# Mutating a nanobody against a nucleoid-associated protein

The binder covers a surface where helices meet a short strand on a nucleoid-associated protein from Candidatus Peregrinibacteria. The nanobody's CDR2 loop lies along the strand, while CDR3 reaches a helical face rich in charged side chains. All structures and binding effects here are inferred by computation, not observed.

Target sequence: MSKSTELNLFVFKGFFDTICRMGIGKMRDMYRLQRDAKRVKKQLKSVQVEAEGKYVRVTTNAEQEVLSIDVIHQSPSHEELCNDIVDCINRCMKKAQAYAADKMKDVMGELGLGGQ

Starting nanobody: QVQLQESGGGLVQPGGSLRLSCAASGFTVSDYAVGWFRQAPGKEREFVAASSGSRGITNYADSVKGRFTISTDNAKNTVYLQMNSLNSGDTAVYYCAADLTKGDVDPNPKKYDYWGQGTQVTVSS

Computed backbone of the complex, before any changes:
């Protein structure tokens, strides 16, 4: 093996090592993003969002799934009851959206991606 | 001065109920996150429940979902933990804690900077 051949082998090895480390770094960043997104999704499922109206209390999770509707006061009509339910559901949806946005903003800030 | 004072602990029979109170001073409970943690002898402090006050967000540990309810009385600046269907696994010192920074209902005790002295709950066999 000549010295020129050995030097070329060292250059190739250093080049491939650099490419592998660059790829590992980017895969590590992708893995962290996926892990943080999974953590946020778990948090959104685990918390409860509540809104109370004149006649009902509505509970959802932060993934906007309705978990319960409880009658807390007797309504004078089915129309007023249903209107109160609609209002409470819509208020829960807004609270859930705000919470989810806040949690995603935290994740983006931790990764340096928050809307620069 | 931020202060948290727990009360309402005691001895209760299995299947019984108990309501804990956390009276807060130095901040408004409706503006921030207030939570309950518990610690049994020889175990790590574990998350029980937390409320974000007026944001309407709550979080419960899986072991207490459906049995425990966190609530607030804004006029008394007090957070409650209603505990139903108690069993021997619920025996612990219960601590009230507050997060006055982000107001998140996080199960991690390190997110809470202010703590009460604790109140003992004992479920007799």
């Amino acid at each position: 093996m000549s010295k020129s051949t050995e030097l070329n082998l060292f250059v190739f090895k250093g080049f491939f090592d650099t490419i592998c480390r660059m790829g590992i770094g980017k895969m590590r960043d992708m893995y962290r993003l996926q892990r943080d997104a999974k953590r946020v999704k778990k948090q959104l499922k685990s918390v409860q969002v509540e809104a109370e109206g004149k006649y009902v209390r509505v509970t959802t999770n932060a993934e906007q799934e309705v978990l319960s509707i409880d009658v807390i006061h007797q309504s004078p009509s089915h129309e007023e009851l249903c209107n109160d339910i609609v209002d409470c559901i819509n208020r829960c949806m807004k609270k859930a959206q705000a919470y989810a946005a806040d949690k995603m903003k935290d994740v983006m800030g931790e990764l340096g991606l928050g809307g620069q | 001065q931020v202060q948290l004072q727990e009360s309402g602990g005691g001895l209760v029979q299995p299947g019984g109920s108990l309501r804990l109170s956390c009276a807060a001073s130095g901040f408004t409970v409706s503006d921030y996150a207030v939570g309950w943690f518990r610690q049994a002898p020889g175990k790590e402090r574990e998350f029980v429940a937390a409320s974000s006050g007026s944001r309407g967000i709550t979080n419960y540990a899986d072991s207490v979902k459906g049995r425990f309810t966190i609530s607030t009385d804004n006029a008394k600046n007090t957070v409650y933990l209603q505990m139903n269907s108690l069993n021997s696994g619920d025996t612990a010192v219960y601590y009230c804690a507050a997060d006055l920074t982000k107001g998140d209902v996080d199960p991690n005790p390190k997110k809470y900077d202010y703590w009460g002295q604790g109140t003992q709950v004992t479920v007799s066999s």

Numbering is sequential along each chain. Mutations are always in the binder, and each design is built on and compared with the current lead, initially the starting nanobody.

## 1. G56A

G56 in CDR2 hydrogen-bonds backbone to backbone with target E50. Consider alanine here, which is predicted to improve binding. A56 keeps that bond and packs against target K95, while binder N59 gains a hydrogen bond to target S46. The methyl probably fills space beside the lysine's hydrocarbon stem. This becomes the current lead.

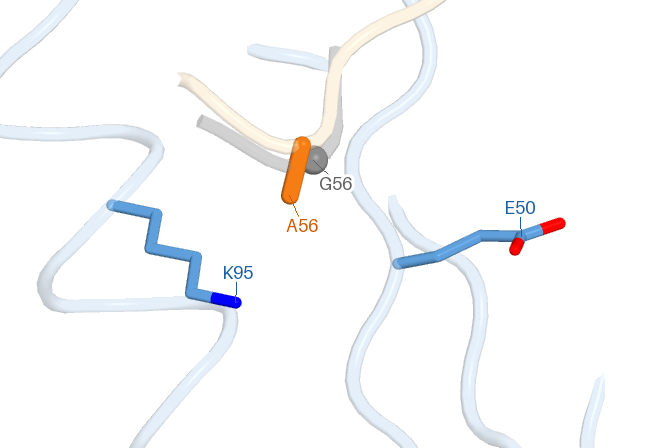
G56A beside target E50 and K95, with the old side chain gray, the new one orange and target residues blue. Each close-up shows one of several predicted models, with close polar atoms joined by dashes; a bond that most other predictions lack is treated as absent in the text.

## 2. P107H

P107 in CDR3 only grazes target Q43. The predicted effect of P107H on binding is strongly negative, and no reliable pose emerges. So faint a contact explains little, though proline's rigidity may support the loop. P107 stays.

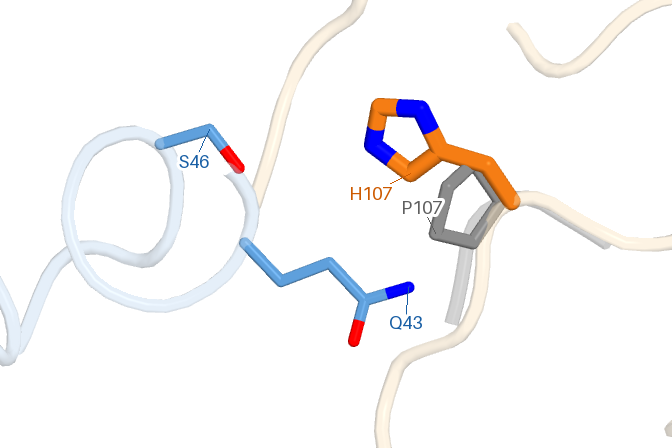
P107H, overlaid on the earlier pose, with target Q43 and S46.

## 3. R55L and D104Y

R55 in CDR2 forms a salt bridge with target D102. D104 in CDR3 hydrogen-bonds to and packs against target Y99 and pairs with K103, but sits near the target's like-charged D106. Introduced together, R55L and D104Y are a major predicted setback. The binder cannot be placed confidently, and neither mutation can be blamed individually. Both are dropped.

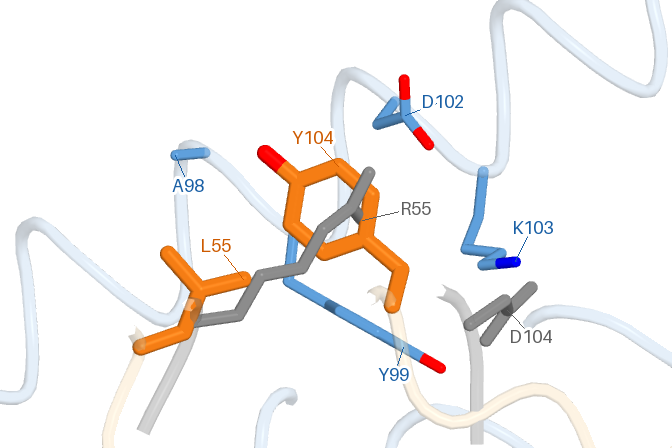
R55L and D104Y with target A98, Y99, D102 and K103.

## 4. R55L and P107M

This design replaces R55, the partner of target D102, along with P107, which brushes target Q43. The pair is flagged for a predicted affinity loss. L55 packs against target Y99 and M107 against Q43. These contacts may not repay the lost salt bridge or proline, but the two costs cannot be separated. The current lead stands.

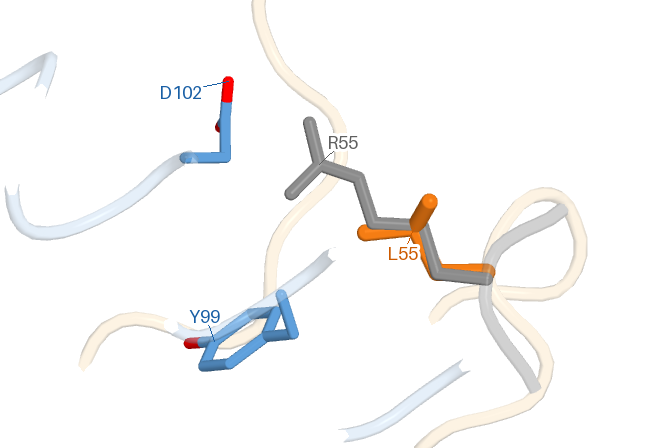
R55L with target Y99 and D102.

## 5. D104G

D104G removes the side chain that engages target Y99 and K103. Predicted affinity shows no real departure from the current lead. G104 hardly reaches Y99, suggesting that aspartate's favorable contacts are roughly offset by repulsion from target D106 or the cost of shedding water. D104 is retained.

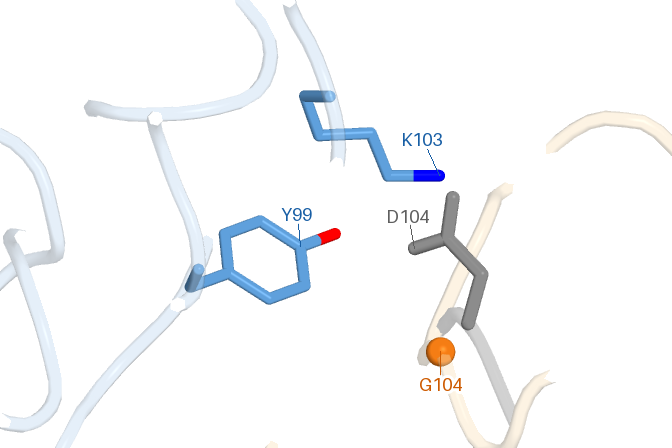
D104G with target Y99 and K103.

## 6. N59Y

N59 in CDR2 hydrogen-bonds to target S46 and packs against S46 and V47. Consider N59Y, which tends to worsen modelled binding. The ring also reaches target Q43, but the S46 bond disappears, and binder D104 and V105 lose their packing on target Y99 and V47, respectively. Its bulk may displace CDR3. N59 stays.

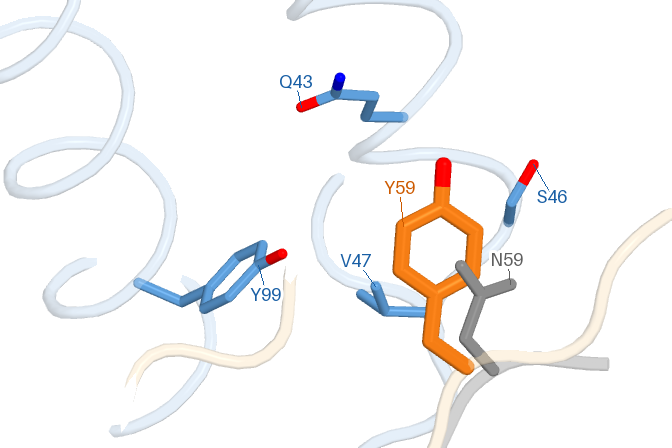
N59Y with target Q43, S46, V47 and Y99.

## 7. I57L

I57 in CDR2 rests on target V47, V49 and Y99. The computed effect of I57L on binding is neutral. Leucine touches the same residues, so this hydrophobic patch seems to accept either shape. The current lead keeps isoleucine.

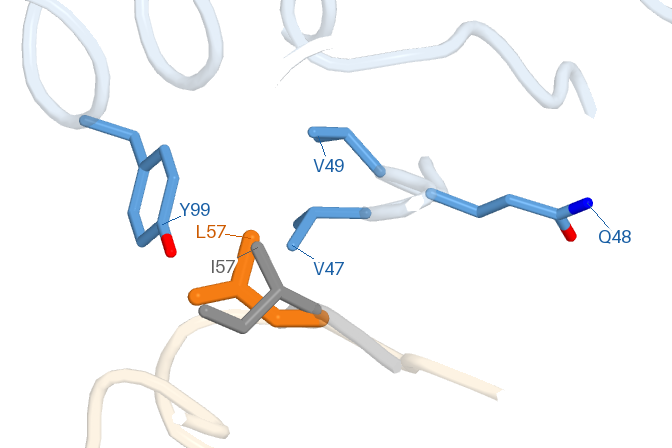
I57L with target V47, Q48, V49 and Y99.

## 8. D106F

Binder D106, in CDR3, hydrogen-bonds to target Q43 and forms a salt bridge with K103. Introduced here, D106F is a severe setback for predicted binding, leaving no dependable pose. Phenylalanine can supply neither polar interaction, a likely cause. The mutation is discarded.

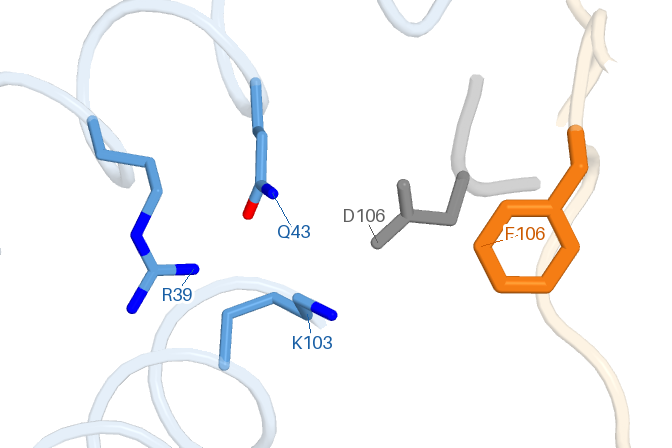
D106F with target R39, Q43 and K103.

## 9. D104Y

D104Y now comes alone, replacing the aspartate that contacts target Y99 and K103. It is flagged for a predicted affinity gain. Y104 packs against target Y99, D102, K103 and D106. It makes backbone hydrogen bonds with target Q43 and Y99, and also bonds to target D106 and the backbone of D102.

A broad, uncharged ring probably suits this helical face by covering side-chain stems without repelling its acids. Design 3's result therefore points to R55L, alone or in combination. This is the new current lead.

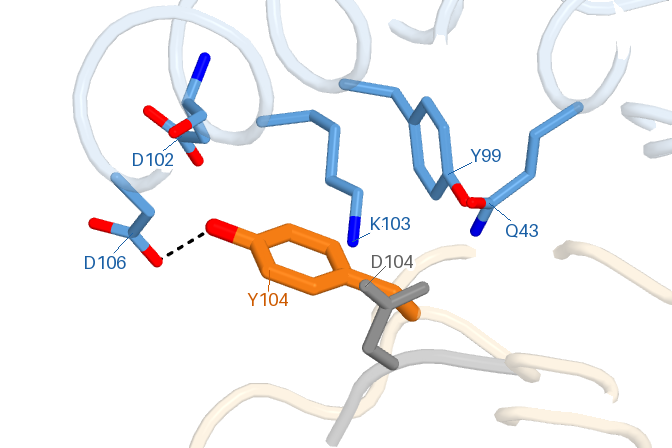
D104Y with target Q43, Y99, D102, K103 and D106.

## 10. T58L

T58 in CDR2 pairs its backbone with target Q48. With T58L, predicted affinity declines steeply from the current lead. The pairing survives and leucine packs against target E50, but binder N59 loses its bond to target S46. A larger, nonpolar side chain may sit poorly at this polar strand edge. T58 stays.

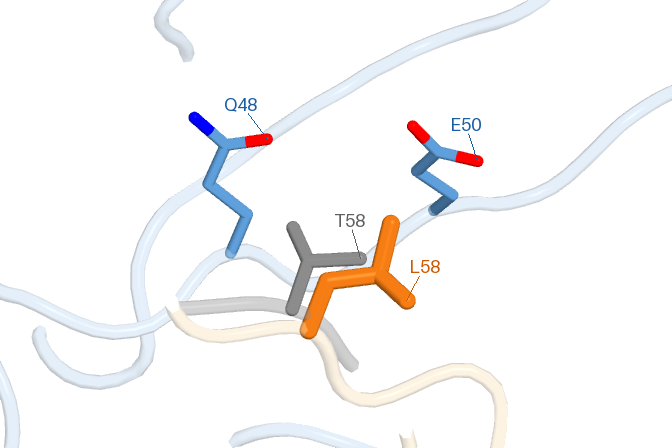
T58L with target Q48 and E50.

## 11. D106H

Binder D106 forms a salt bridge with target K103. Consider D106H, which is expected to worsen binding sharply. No credible pose is found. Histidine is polar yet fares like phenylalanine, suggesting that negative charge or small size matters here. Aspartate is kept.

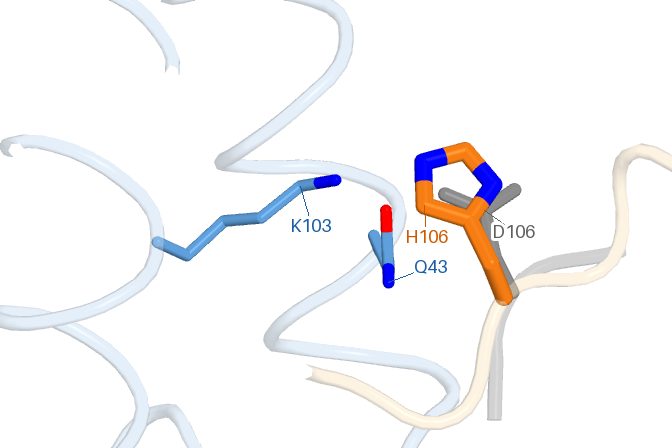
D106H, overlaid on the earlier pose, with target Q43 and K103.

## 12. T58N

T58N again replaces the residue paired with target Q48. Its predicted effect on binding is negative. The backbone bond holds, but binder R55 loses its salt bridge to target D102 and binder A56 shifts its packing from target K95 to E50. Polarity alone seems insufficient, and asparagine may subtly reposition CDR2. The current lead is unchanged.

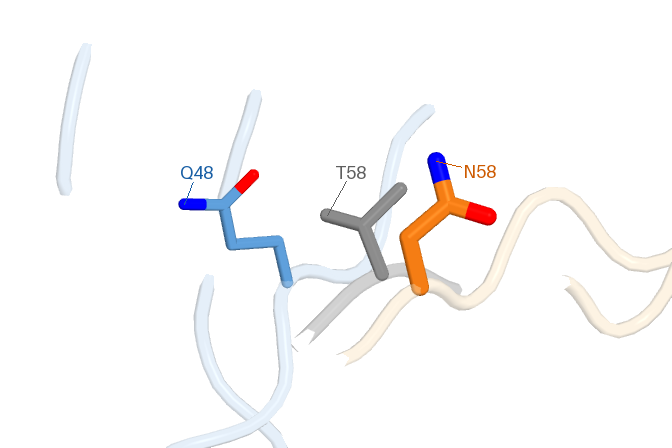
T58N with target Q48.

## 13. T58S and Y104F

T58 pairs with target Q48, while Y104 packs and hydrogen-bonds across the helical face. Introduced together, T58S and Y104F are a predicted improvement. S58 keeps the backbone pairing. F104 keeps the ring's packing and the backbone bond to target Y99, but loses the bonds to target Q43, D102 and D106.

Tyrosine's hydroxyl thus appears dispensable, although the contacts do not explain the gain and neither mutation can take sole credit. Both enter the current lead.

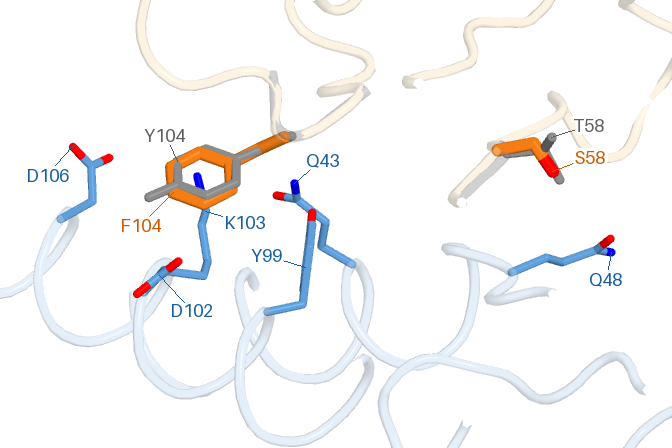
T58S and Y104F with target Q43, Q48, Y99, D102, K103 and D106.

## 14. F104D

F104 lies across target Y99, D102, K103 and D106. Restoring aspartate with F104D is flagged for a predicted affinity loss. D104 regains its salt bridge to target K103 but packs only against Y99, and binder K102 stops packing on target D106. Broad coverage appears more valuable here than the charge pair. F104 stays.

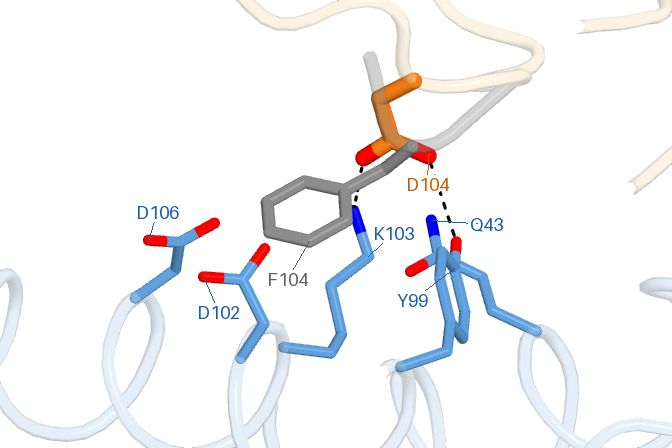
F104D with target Q43, Y99, D102, K103 and D106.

## 15. A56E

A56 bonds to the backbone of target E50 and packs against K95. With A56E, computed affinity falls below that of the current lead. Glutamate keeps both contacts and adds a salt bridge to K95, so the contacts do not account for the decline. Shedding water or approaching the acidic E50 may be costly. Alanine is retained.

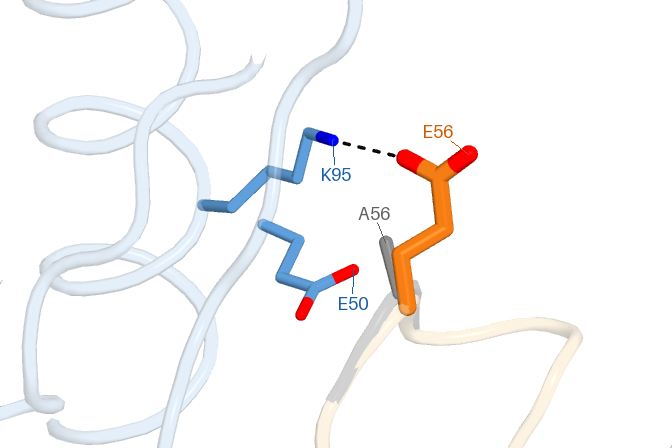
A56E with target E50 and K95.

## 16. V105G

V105 in CDR3 packs against target V47. Consider V105G, which is predicted to weaken binding greatly. Glycine makes no lasting contact and the pose shifts: binder R55, I57 and N59 lose interactions with target D102, V47 and S46, respectively. Valine probably acts as a hydrophobic anchor and steadies the loop. It stays.

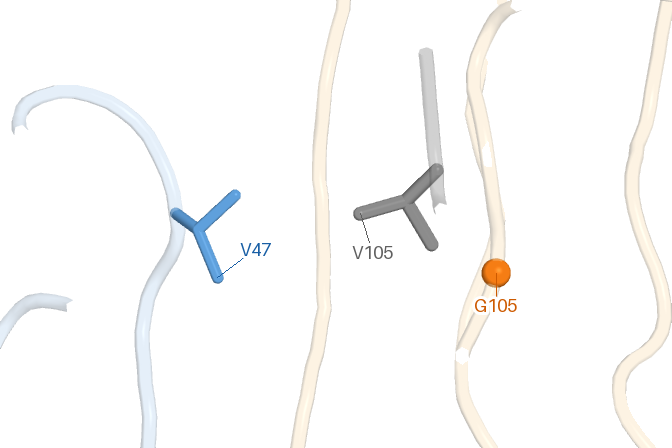
V105G with target V47.

## 17. S58R

S58 pairs its backbone with target Q48. The modelled effect of S58R on binding is negative. Arginine preserves the pairing and adds a salt bridge to target E50, but binder F104 loses its backbone bond to target Y99. As with leucine and asparagine, a larger side chain here seems to disturb contacts elsewhere. S58 is kept.

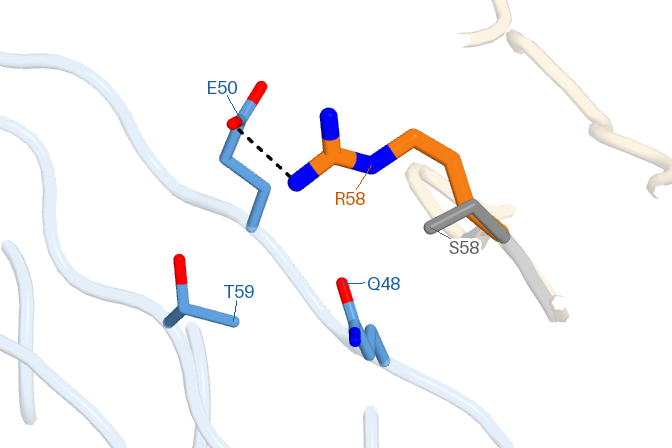
S58R with target Q48, E50 and T59.

## The final design

Design 13 is the best overall, carrying G56A, T58S and D104F relative to the start. It is predicted to bind far better than the starting nanobody, with a confidently modelled interface.

Final nanobody: QVQLQESGGGLVQPGGSLRLSCAASGFTVSDYAVGWFRQAPGKEREFVAASSGSRAISNYADSVKGRFTISTDNAKNTVYLQMNSLNSGDTAVYYCAADLTKGFVDPNPKKYDYWGQGTQVTVSS

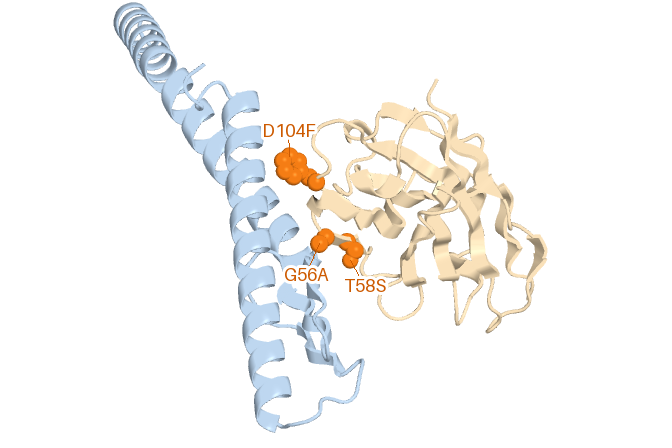
The final complex, with the target pale blue, the binder pale orange and side chains that differ from the start as orange spheres.

## What this target wants

Along the strand, the predictions favor backbone pairing with target E50 and Q48 through compact residues: alanine at binder position 56 and serine or threonine at 58. Binder N59 supplies a hydrogen bond to target S46. The hydrophobic patch around target V47 suits isoleucine or leucine at 57 and valine at 105.

On the helical face, they favor an aromatic ring at binder position 104, surrounded by complementary charges. Binder R55, K102, D106 and K111 pair with target D102, D106, K103 and E110, respectively, although K102 and K111 remain untested and R55 is never changed alone.

The predictions argue against enlarging binder positions 58 or 59, placing a ring at 106, removing the side chain at 105 or replacing P107. An extra salt bridge is not enough to justify a mutation, since those added at 56 and 58 both come with weaker predicted binding.